Interviewer: The target is CzrA, a bacterial transcriptional repressor, and the binder is a nanobody.

Target sequence: MEKNTQNHTIETEIDTEVLTRVAQTFKILGDPTRIRILKLLSKEELSVNEIVERLDLKQSNVSQQLKSLKNVQLVKYRREGTTAYYTYDDDHVITTLEEMIDHVSHS

Starting nanobody: QLQLVESGGGLVQAGGSMRLSCAASGSIKYKVMGWHRQAPGKQRELVAAIFSDDTNYDDSVKGRFTISRDNTKNTVYLQMNSLKVEDTAVYYCARRRGLGRPTADYWGQGTQVTVSS

The predicted pose of the binder on its target:
Amino acid sequence: MEKNTQNHTIETEIDTEVLTRVAQTFKILGDPTRIRILKLLSKEELSVNEIVERLDLKQSNVSQQLKSLKNVQLVKYRREGTTAYYTYDDDHVITTLEEMIDHVSHS
Amino acid sequence: QLQLVESGGGLVQAGGSMRLSCAASGSIKYKVMGWHRQAPGKQRELVAAIFSDDTNYDDSVKGRFTISRDNTKNTVYLQMNSLKVEDTAVYYCARRRGLGRPTADYWGQGTQVTVSS
């Protein structure tokens, strides 16, 4: 007699907190300006002023966008003196962004 | 953690060529990779970095060195031509966070390149 018959398909094992955080992260990422900032940071570590110069945006706009990105752990920064230098948070972030860009960009 | 292993170093006469390889333990796709070097008594310095098709070279090696990569082999290369005695150093492969600013996350063990006159 079989000791225990288990269904190997467990459809709802994702923690509710994780689901909520993932959904919020995609909502924040779903903005062209934030995508432009994160794409720039995928290949360069930059201060707010450098991002402003590269994207031709207002400083207050860039600062607000970086705060939103940081709040969902899409970017991080380090300080050097009084200047904060931003980069993407980890490899999962950049891989997800670049794979989606590649997907949309197929010719 | 991405592990990096350099190979291809050795002794070469001035004017010669050498190709360094860096095998990564995982995917290098979408990552900034680079080569650094440290000559005796000097600080470690960037030689070249690559992201996709974008490259950045130190002025001292422009026109002589070429960084490249093969994503299917997870390998980064440094082709060094017209070598000078001043190029003598330990060369390190690095995973970087940017093409310009020195922001390496991980380093290889290094490979010695010695250019003799």
């Amino acid at each position: 007699m079989e000791k225990n018959t288990q269904n190997h398909t467990i459809e709802t094992e994702i923690d509710t907190e994780v689901l909520t955080r993932v959904a919020q992260t995609f909502k924040i990422l779903g903005d062209p300006t934030r995508i432009r900032i994160l794409k720039l940071l995928s290949k360069e570590e930059l201060s707010v002023n450098e991002i402003v110069e590269r994207l031709d945006l207002k400083q207050s706009n860039v600062s607000q966008q970086l705060k939103s990105l940081k709040n969902v752990q899409l970017v991080k920064y380090r300080r050097e003196g009084t200047t904060a230098y931003y980069t993407y948070d980890d490899d999962h972030v950049i891989t997800t962004l670049e794979e989606m860009i590649d997907h949309v960009s197929h010719s | 953690q991405l592990q990096l292993v350099e190979s291809g170093g050795g002794l070469v006469q001035a004017g010669g060529s050498m190709r360094l390889s860096c095998a990564a333990s995982g995917s290098i796709k979408y990552k900034v990779m680079g080569w650094h070097r440290q000559a005796p008594g000097k600080q470690r310095e960037l030689v070249a970095a690559i992201f996709s098709d974008d490259t950045n070279y130190d002025d001292s090696v422009k026109g002589r060195f070429t960084i490249s990569r093969d994503n299917t082999k997870n390998t980064v290369y440094l082709q060094m031509n017209s070598l000078k005695v001043e190029d003598t150093a330990v060369y390190y492969c690095a995973r970087r966070r940017g093409l310009g600013r020195p922001t390496a996350d991980y380093w290889g063990q290094g490979t010695q390149v010695t250019v003799s006159s």

Where is the site?

Designer: It spans helices, strands and loops rich in charged residues. All structures and binding outcomes here are computed, not measured. Numbering runs sequentially along each chain, without an antibody scheme.

Interviewer: Each trial alters the best nanobody so far, the parent sequence. Suppose it has S to D at position 52. Does it bind more poorly?

Designer: No, it is predicted to bind about as well. Neither side chain at this CDR2 position keeps contact with CzrA. Serine stays.

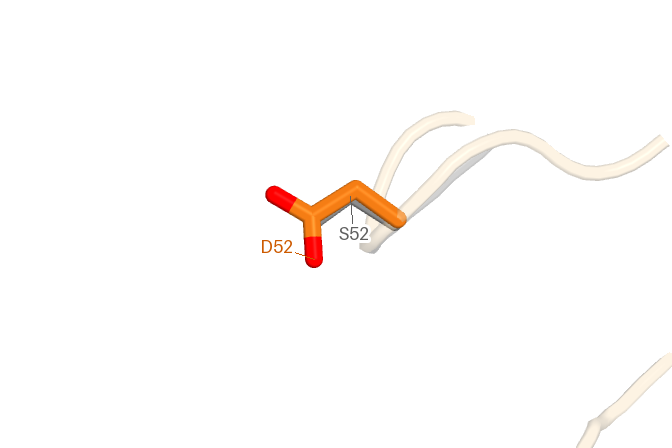
S to D at position 52, with the old side chain gray, the new orange, and no target residue (otherwise blue) near enough to draw. These views use one predicted model apiece and draw its polar contacts as dashes; a bond that most other predictions lack is treated as absent in the text.

Interviewer: Does K to H at position 31, with R to H at position 101, gain affinity?

Designer: No, predicted affinity falls sharply. The parent's K31, in CDR1, grazes target D91, while its R101, in CDR3, contacts target E45 and Y85 and forms a salt bridge with E50. The variant cannot be placed reliably, and neither swap can be blamed alone.

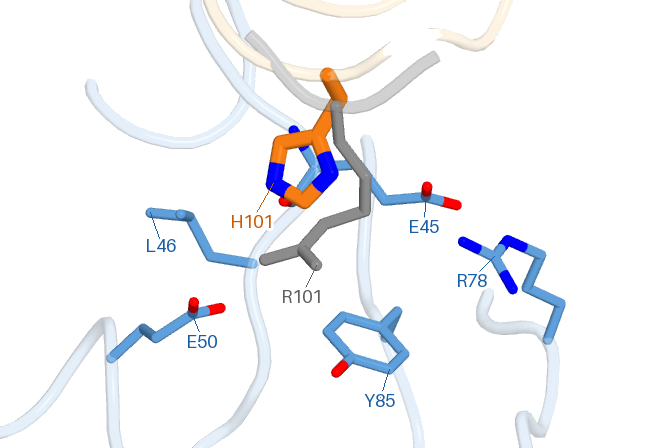
R to H at position 101, near target E45, E50 and Y85.

Interviewer: Rank K to D at position 31 against the parent sequence.

Designer: The parent is predicted to bind far more strongly. The variant has no dependable placement; plausibly, aspartate is repelled by target D91.

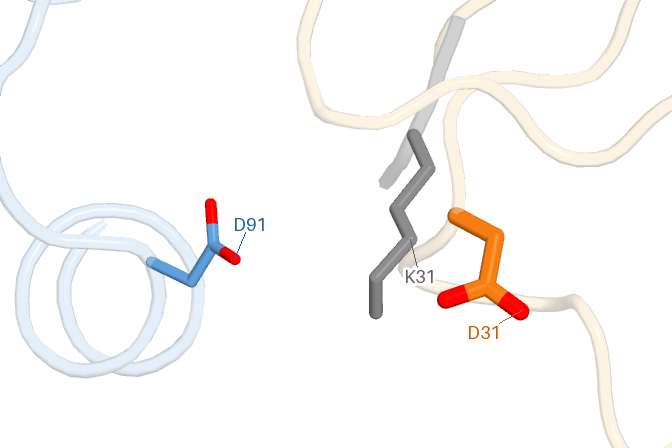
K to D at position 31, near target D91.

Interviewer: Which binds more tightly, Y to F at position 30 or the parent?

Designer: Neither; the predictions look equivalent. Both CDR1 rings lie against the target's helical E98, E99 and D102. Phenylalanine loses hydrogen bonds to the last two, suggesting packing matters more than the hydroxyl. Tyrosine stays.

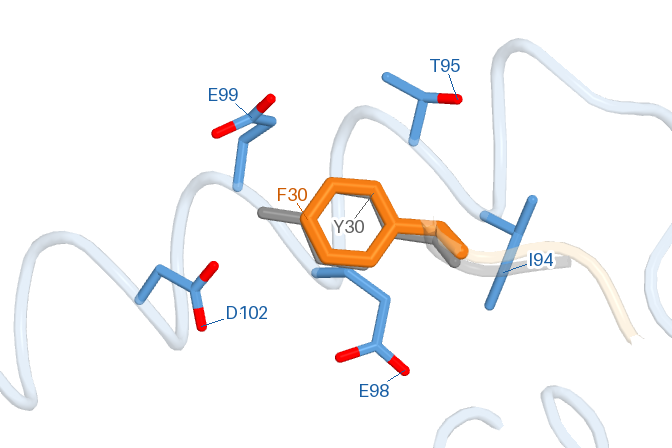
Y to F at position 30, near target E98, E99 and D102.

Interviewer: What comes of F to Y at position 51 with D to E at position 54?

Designer: A predicted improvement, so both CDR2 swaps carry forward. Y51 keeps the packing against target K43, adds packing against S42, and hydrogen-bonds to target S42 and E98. The longer E54 retains the salt bridge to target K43 and now packs against it too. Either swap, or both, could be responsible.

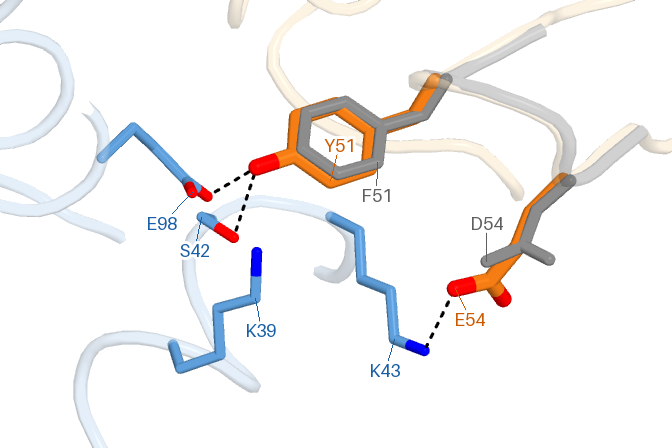
F to Y at position 51 and D to E at position 54, near target S42, K43 and E98.

Interviewer: Would R to I at position 96 make a poorer binder?

Designer: Yes, a far poorer one in the prediction, with no reliable placement. This CDR3 arginine only brushes target Y88, so its contacts don't explain the drop.

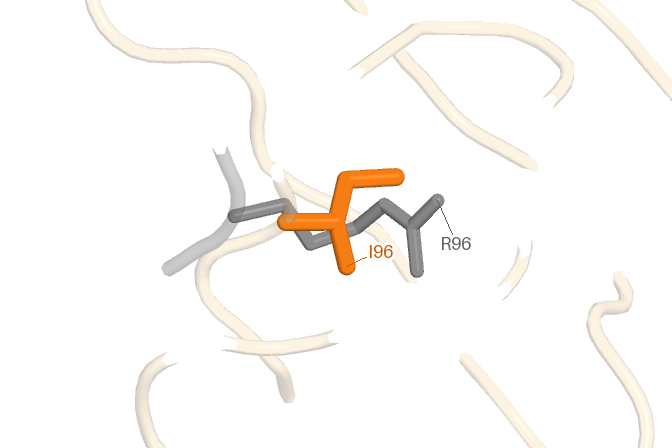
R to I at position 96, with no target residue near enough to draw.

Interviewer: Does R to M at position 95 raise affinity?

Designer: No, computed affinity drops steeply, and the variant's placement is uncertain. R95, in CDR3, hydrogen-bonds to target Y88 and pairs with the charge of target D91. Neutral methionine probably cannot replace that polar anchoring.

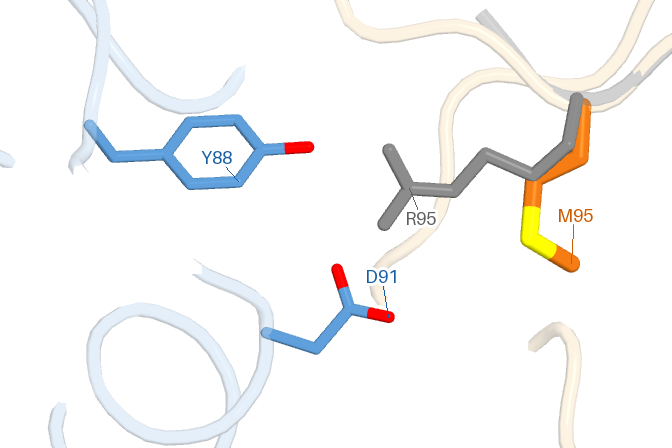
R to M at position 95, overlaid on the earlier design's pose, near target Y88 and D91.

Interviewer: How does Y to R at position 51 rank?

Designer: The parent is predicted to bind more strongly. Arginine still hydrogen-bonds to target S42 and makes a salt bridge with E98, but approaches the target's positive K39. The binder also loses E54's packing against target K43 and R95's bond to target Y88. Repulsion and those losses may outweigh the bridge.

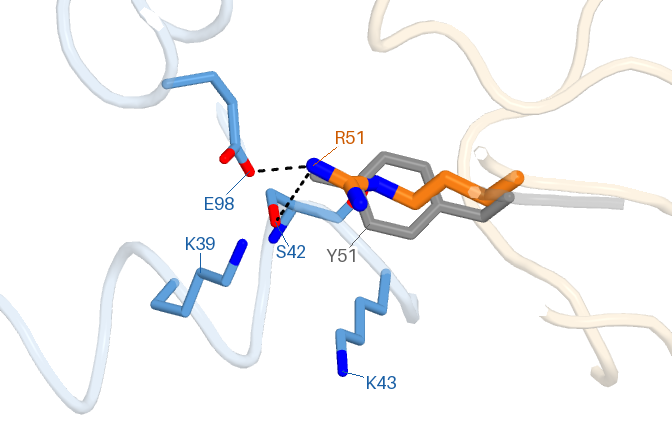
Y to R at position 51, near target K39, S42, K43 and E98.

Interviewer: Compare G to R at position 100 with the parent sequence. Which binds more tightly?

Designer: The variant, by a large predicted margin, and it becomes the parent. Glycine in CDR3 hardly meets target E44, whereas arginine makes a backbone hydrogen bond to it. Binder K31 gains a salt bridge with target D91, and binder R97 gains packing against target E45 and a hydrogen bond to T87. Replacing flexible glycine may steady the loop.

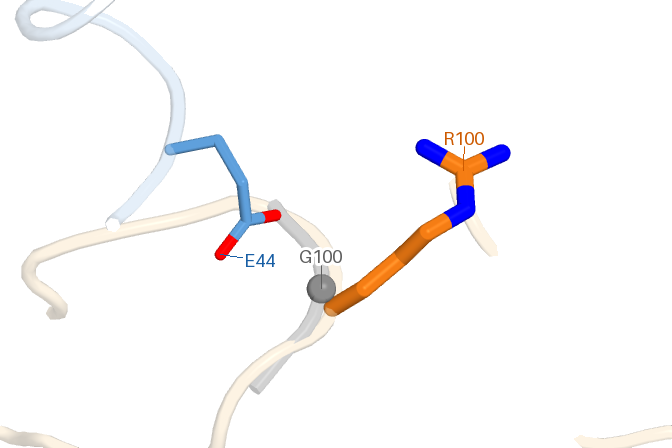
G to R at position 100, near target E44.

Interviewer: What's the outcome of R to W at position 95 with R to L at position 97?

Designer: A large predicted reduction in binding. Tryptophan merely rests against target D91, without the salt bridge. Leucine loses R97's packing and its hydrogen bonds to target T87 and the backbone of Y88 and D89. Other CDR3 contacts with target E44 and E45 go too. The swaps' effects can't be separated.

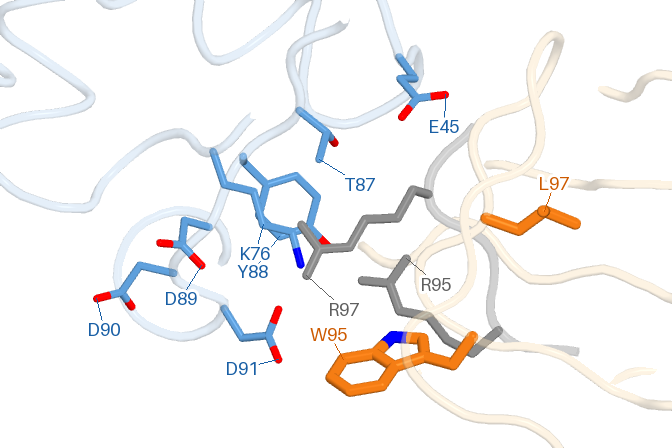
R to W at position 95 and R to L at position 97, near target T87, Y88, D89 and D91.

Interviewer: Suppose we have R to L at position 96. Is binding poorer?

Designer: Yes, predicted binding is poorer. The faint touch on target Y88 disappears, and contacts shift elsewhere: binder Y30, for example, trades packing against target D102 for T95. With isoleucine also unfavorable, arginine may support the loop's shape indirectly.

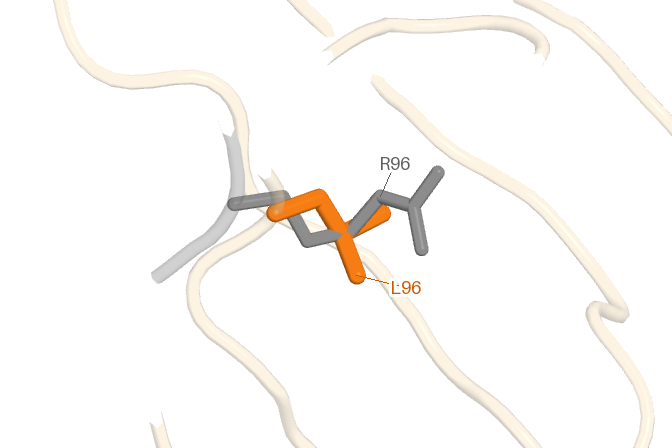
R to L at position 96, with no target residue near enough to draw.

Interviewer: Does Y to H at position 30, with R to G at position 97, improve affinity?

Designer: No, modelled affinity is much lower, with no trustworthy placement. Glycine removes the side chain lying along target T87 and Y88, while histidine shrinks the ring facing the target helix. Either could contribute.

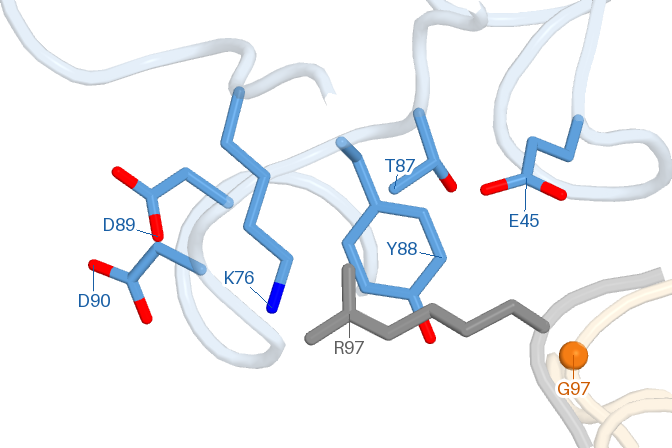
R to G at position 97, near target E45, T87, Y88 and D89.

Interviewer: Rank E to Y at position 54 against the parent.

Designer: The parent is expected to bind far more strongly. The variant's placement is unresolved, but bulky, neutral tyrosine cannot make the salt bridge to target K43 that aspartate and glutamate both provide, a likely cause.

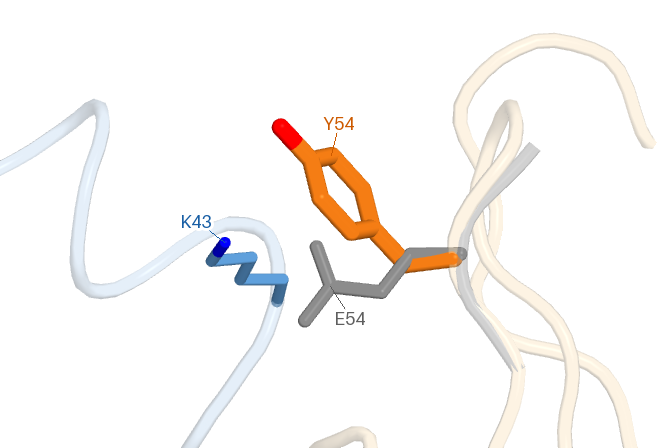
E to Y at position 54, overlaid on the earlier design's pose, near target K43.

Interviewer: Which binds more tightly, K to F at position 31 or the parent sequence?

Designer: The variant is predicted to, and it carries forward. Phenylalanine gives up the salt bridge with target D91 but packs against Y88, D91 and I94. Binder K29 gains a salt bridge with target D102, although binder R95 loses its bond to target Y88. The patch seems to reward nonpolar packing over charge pairing.

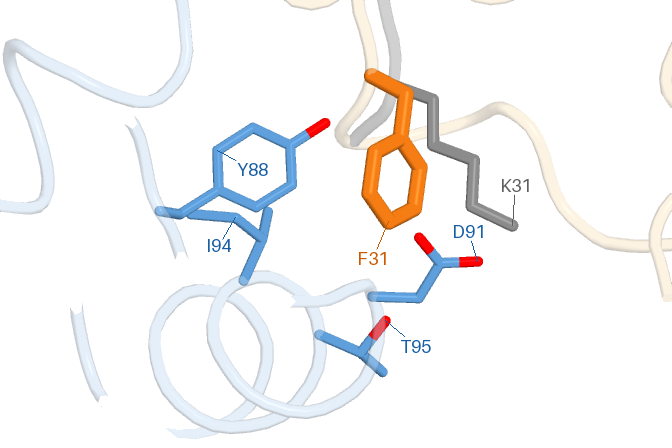
K to F at position 31, near target Y88, D91 and I94.

Interviewer: What does G to Y at position 98 do to binding?

Designer: It brings a large predicted reduction. Glycine skims target K43, E44 and E45; tyrosine packs against both glutamates and hydrogen-bonds to E45. However, binder F31, Y51 and R97 each lose some packing, suggesting that bulk here in CDR3 displaces the wider interface.

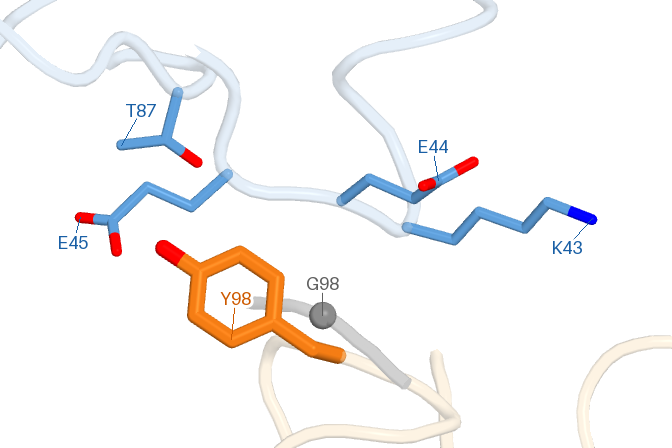
G to Y at position 98, near target K43, E44 and E45.

Interviewer: Would R to S at position 97 make a poorer binder?

Designer: Yes, much poorer, as modelled. Serine keeps packing against target E45 but loses T87, Y88 and D89, probably because it is too short. Binder R101 also loses packing against target E44 and E45.

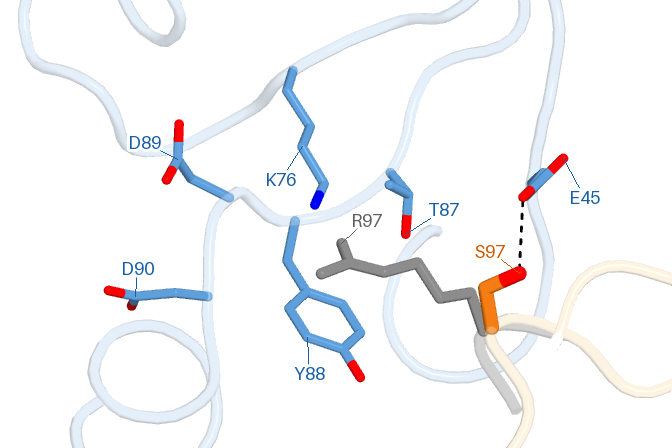
R to S at position 97, near target E45, T87, Y88 and D89.

Interviewer: Is R to K at position 101 a gain in affinity?

Designer: No, predicted affinity is about unchanged. Lysine reproduces the contacts with target E44, E45 and Y85 and the salt bridge with E50, so either long, positive side chain seems to serve. Arginine stays.

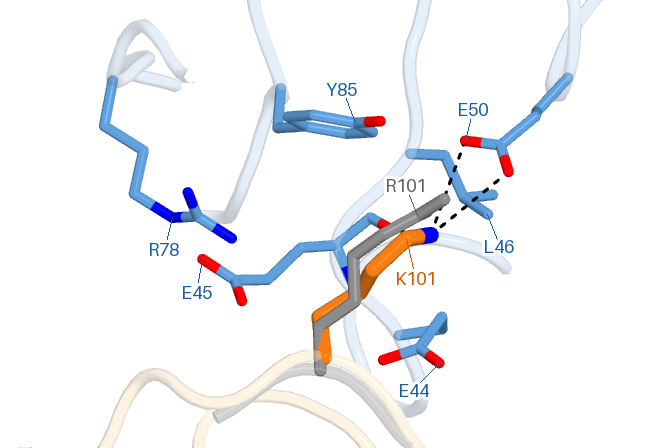
R to K at position 101, near target E44, E45, E50 and Y85.

Interviewer: How does V to T at position 32, with R to F at position 97, rank?

Designer: The parent's predicted binding is far stronger. Threonine in CDR1 loosens valine's contact with target K43. Phenylalanine still packs against target T87 and Y88 and adds a backbone bond to E45, but loses the hydrogen bonds to T87, Y88 and D89. Both swaps may matter.

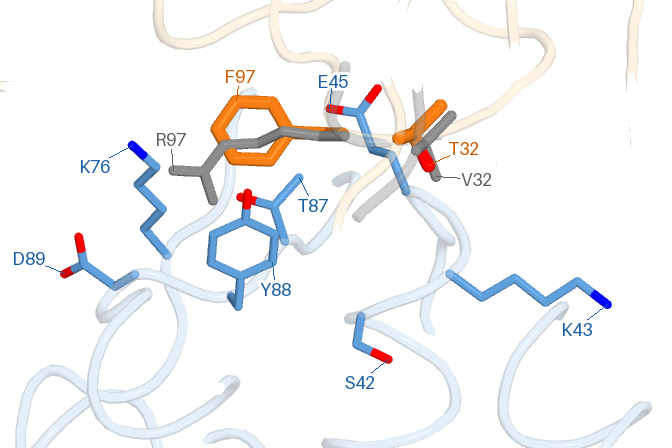
V to T at position 32 and R to F at position 97, near target K43, E45, T87 and Y88.

Interviewer: Compare D to Q at position 105 with the parent. Which binds more tightly?

Designer: The parent, by prediction. Glutamine in CDR3 hydrogen-bonds to target Y88, which aspartate scarcely reaches. But binder R97 loses its packing against that tyrosine and its bonds to target T87 and D89, apparently a costly exchange.

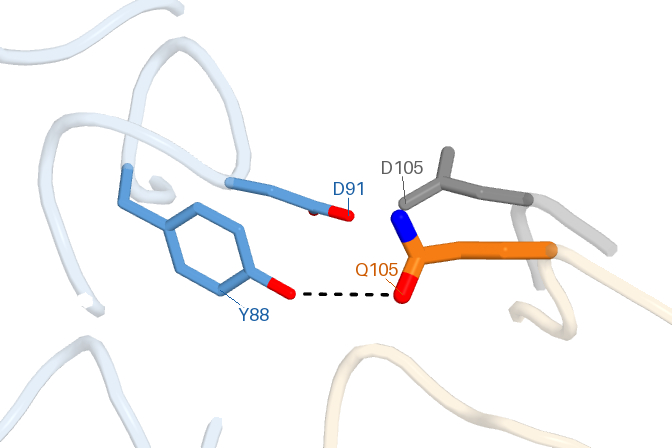
D to Q at position 105, near target Y88 and D91.

Interviewer: Which design is best overall?

Designer: The one carrying F31, Y51, E54 and R100, predicted to bind far better than the start, with a confidently modelled interface.

Final nanobody: QLQLVESGGGLVQAGGSMRLSCAASGSIKYFVMGWHRQAPGKQRELVAAIYSDETNYDDSVKGRFTISRDNTKNTVYLQMNSLKVEDTAVYYCARRRGLRRPTADYWGQGTQVTVSS

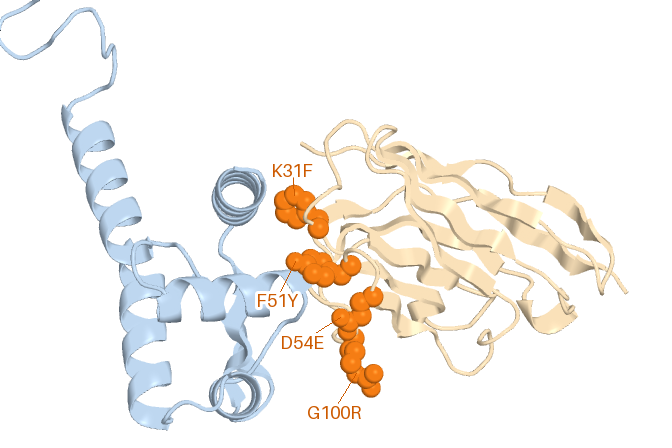
The final complex, with the target pale blue, the binder pale orange, and side chains differing from the start as orange spheres.

Interviewer: What does this target want from a binder?

Designer: The predictions favor aromatic rings at binder positions 30 and 31, against the target's acidic helix and its Y88 and I94 patch. They favor tyrosine at 51 together with glutamate at 54, around target S42 and K43. In CDR3, they favor arginine at 95 for target D91, at 97 for target T87 through D89, and at 100 beside target E44, plus arginine or lysine at 101 for target E50.

They disfavor aspartate at binder position 31, arginine at 51, tyrosine at 54 or 98, branched hydrophobic residues at 96, a short side chain at 97 and glutamine at 105. Above all, they argue against adding one contact at the expense of the network around binder R97.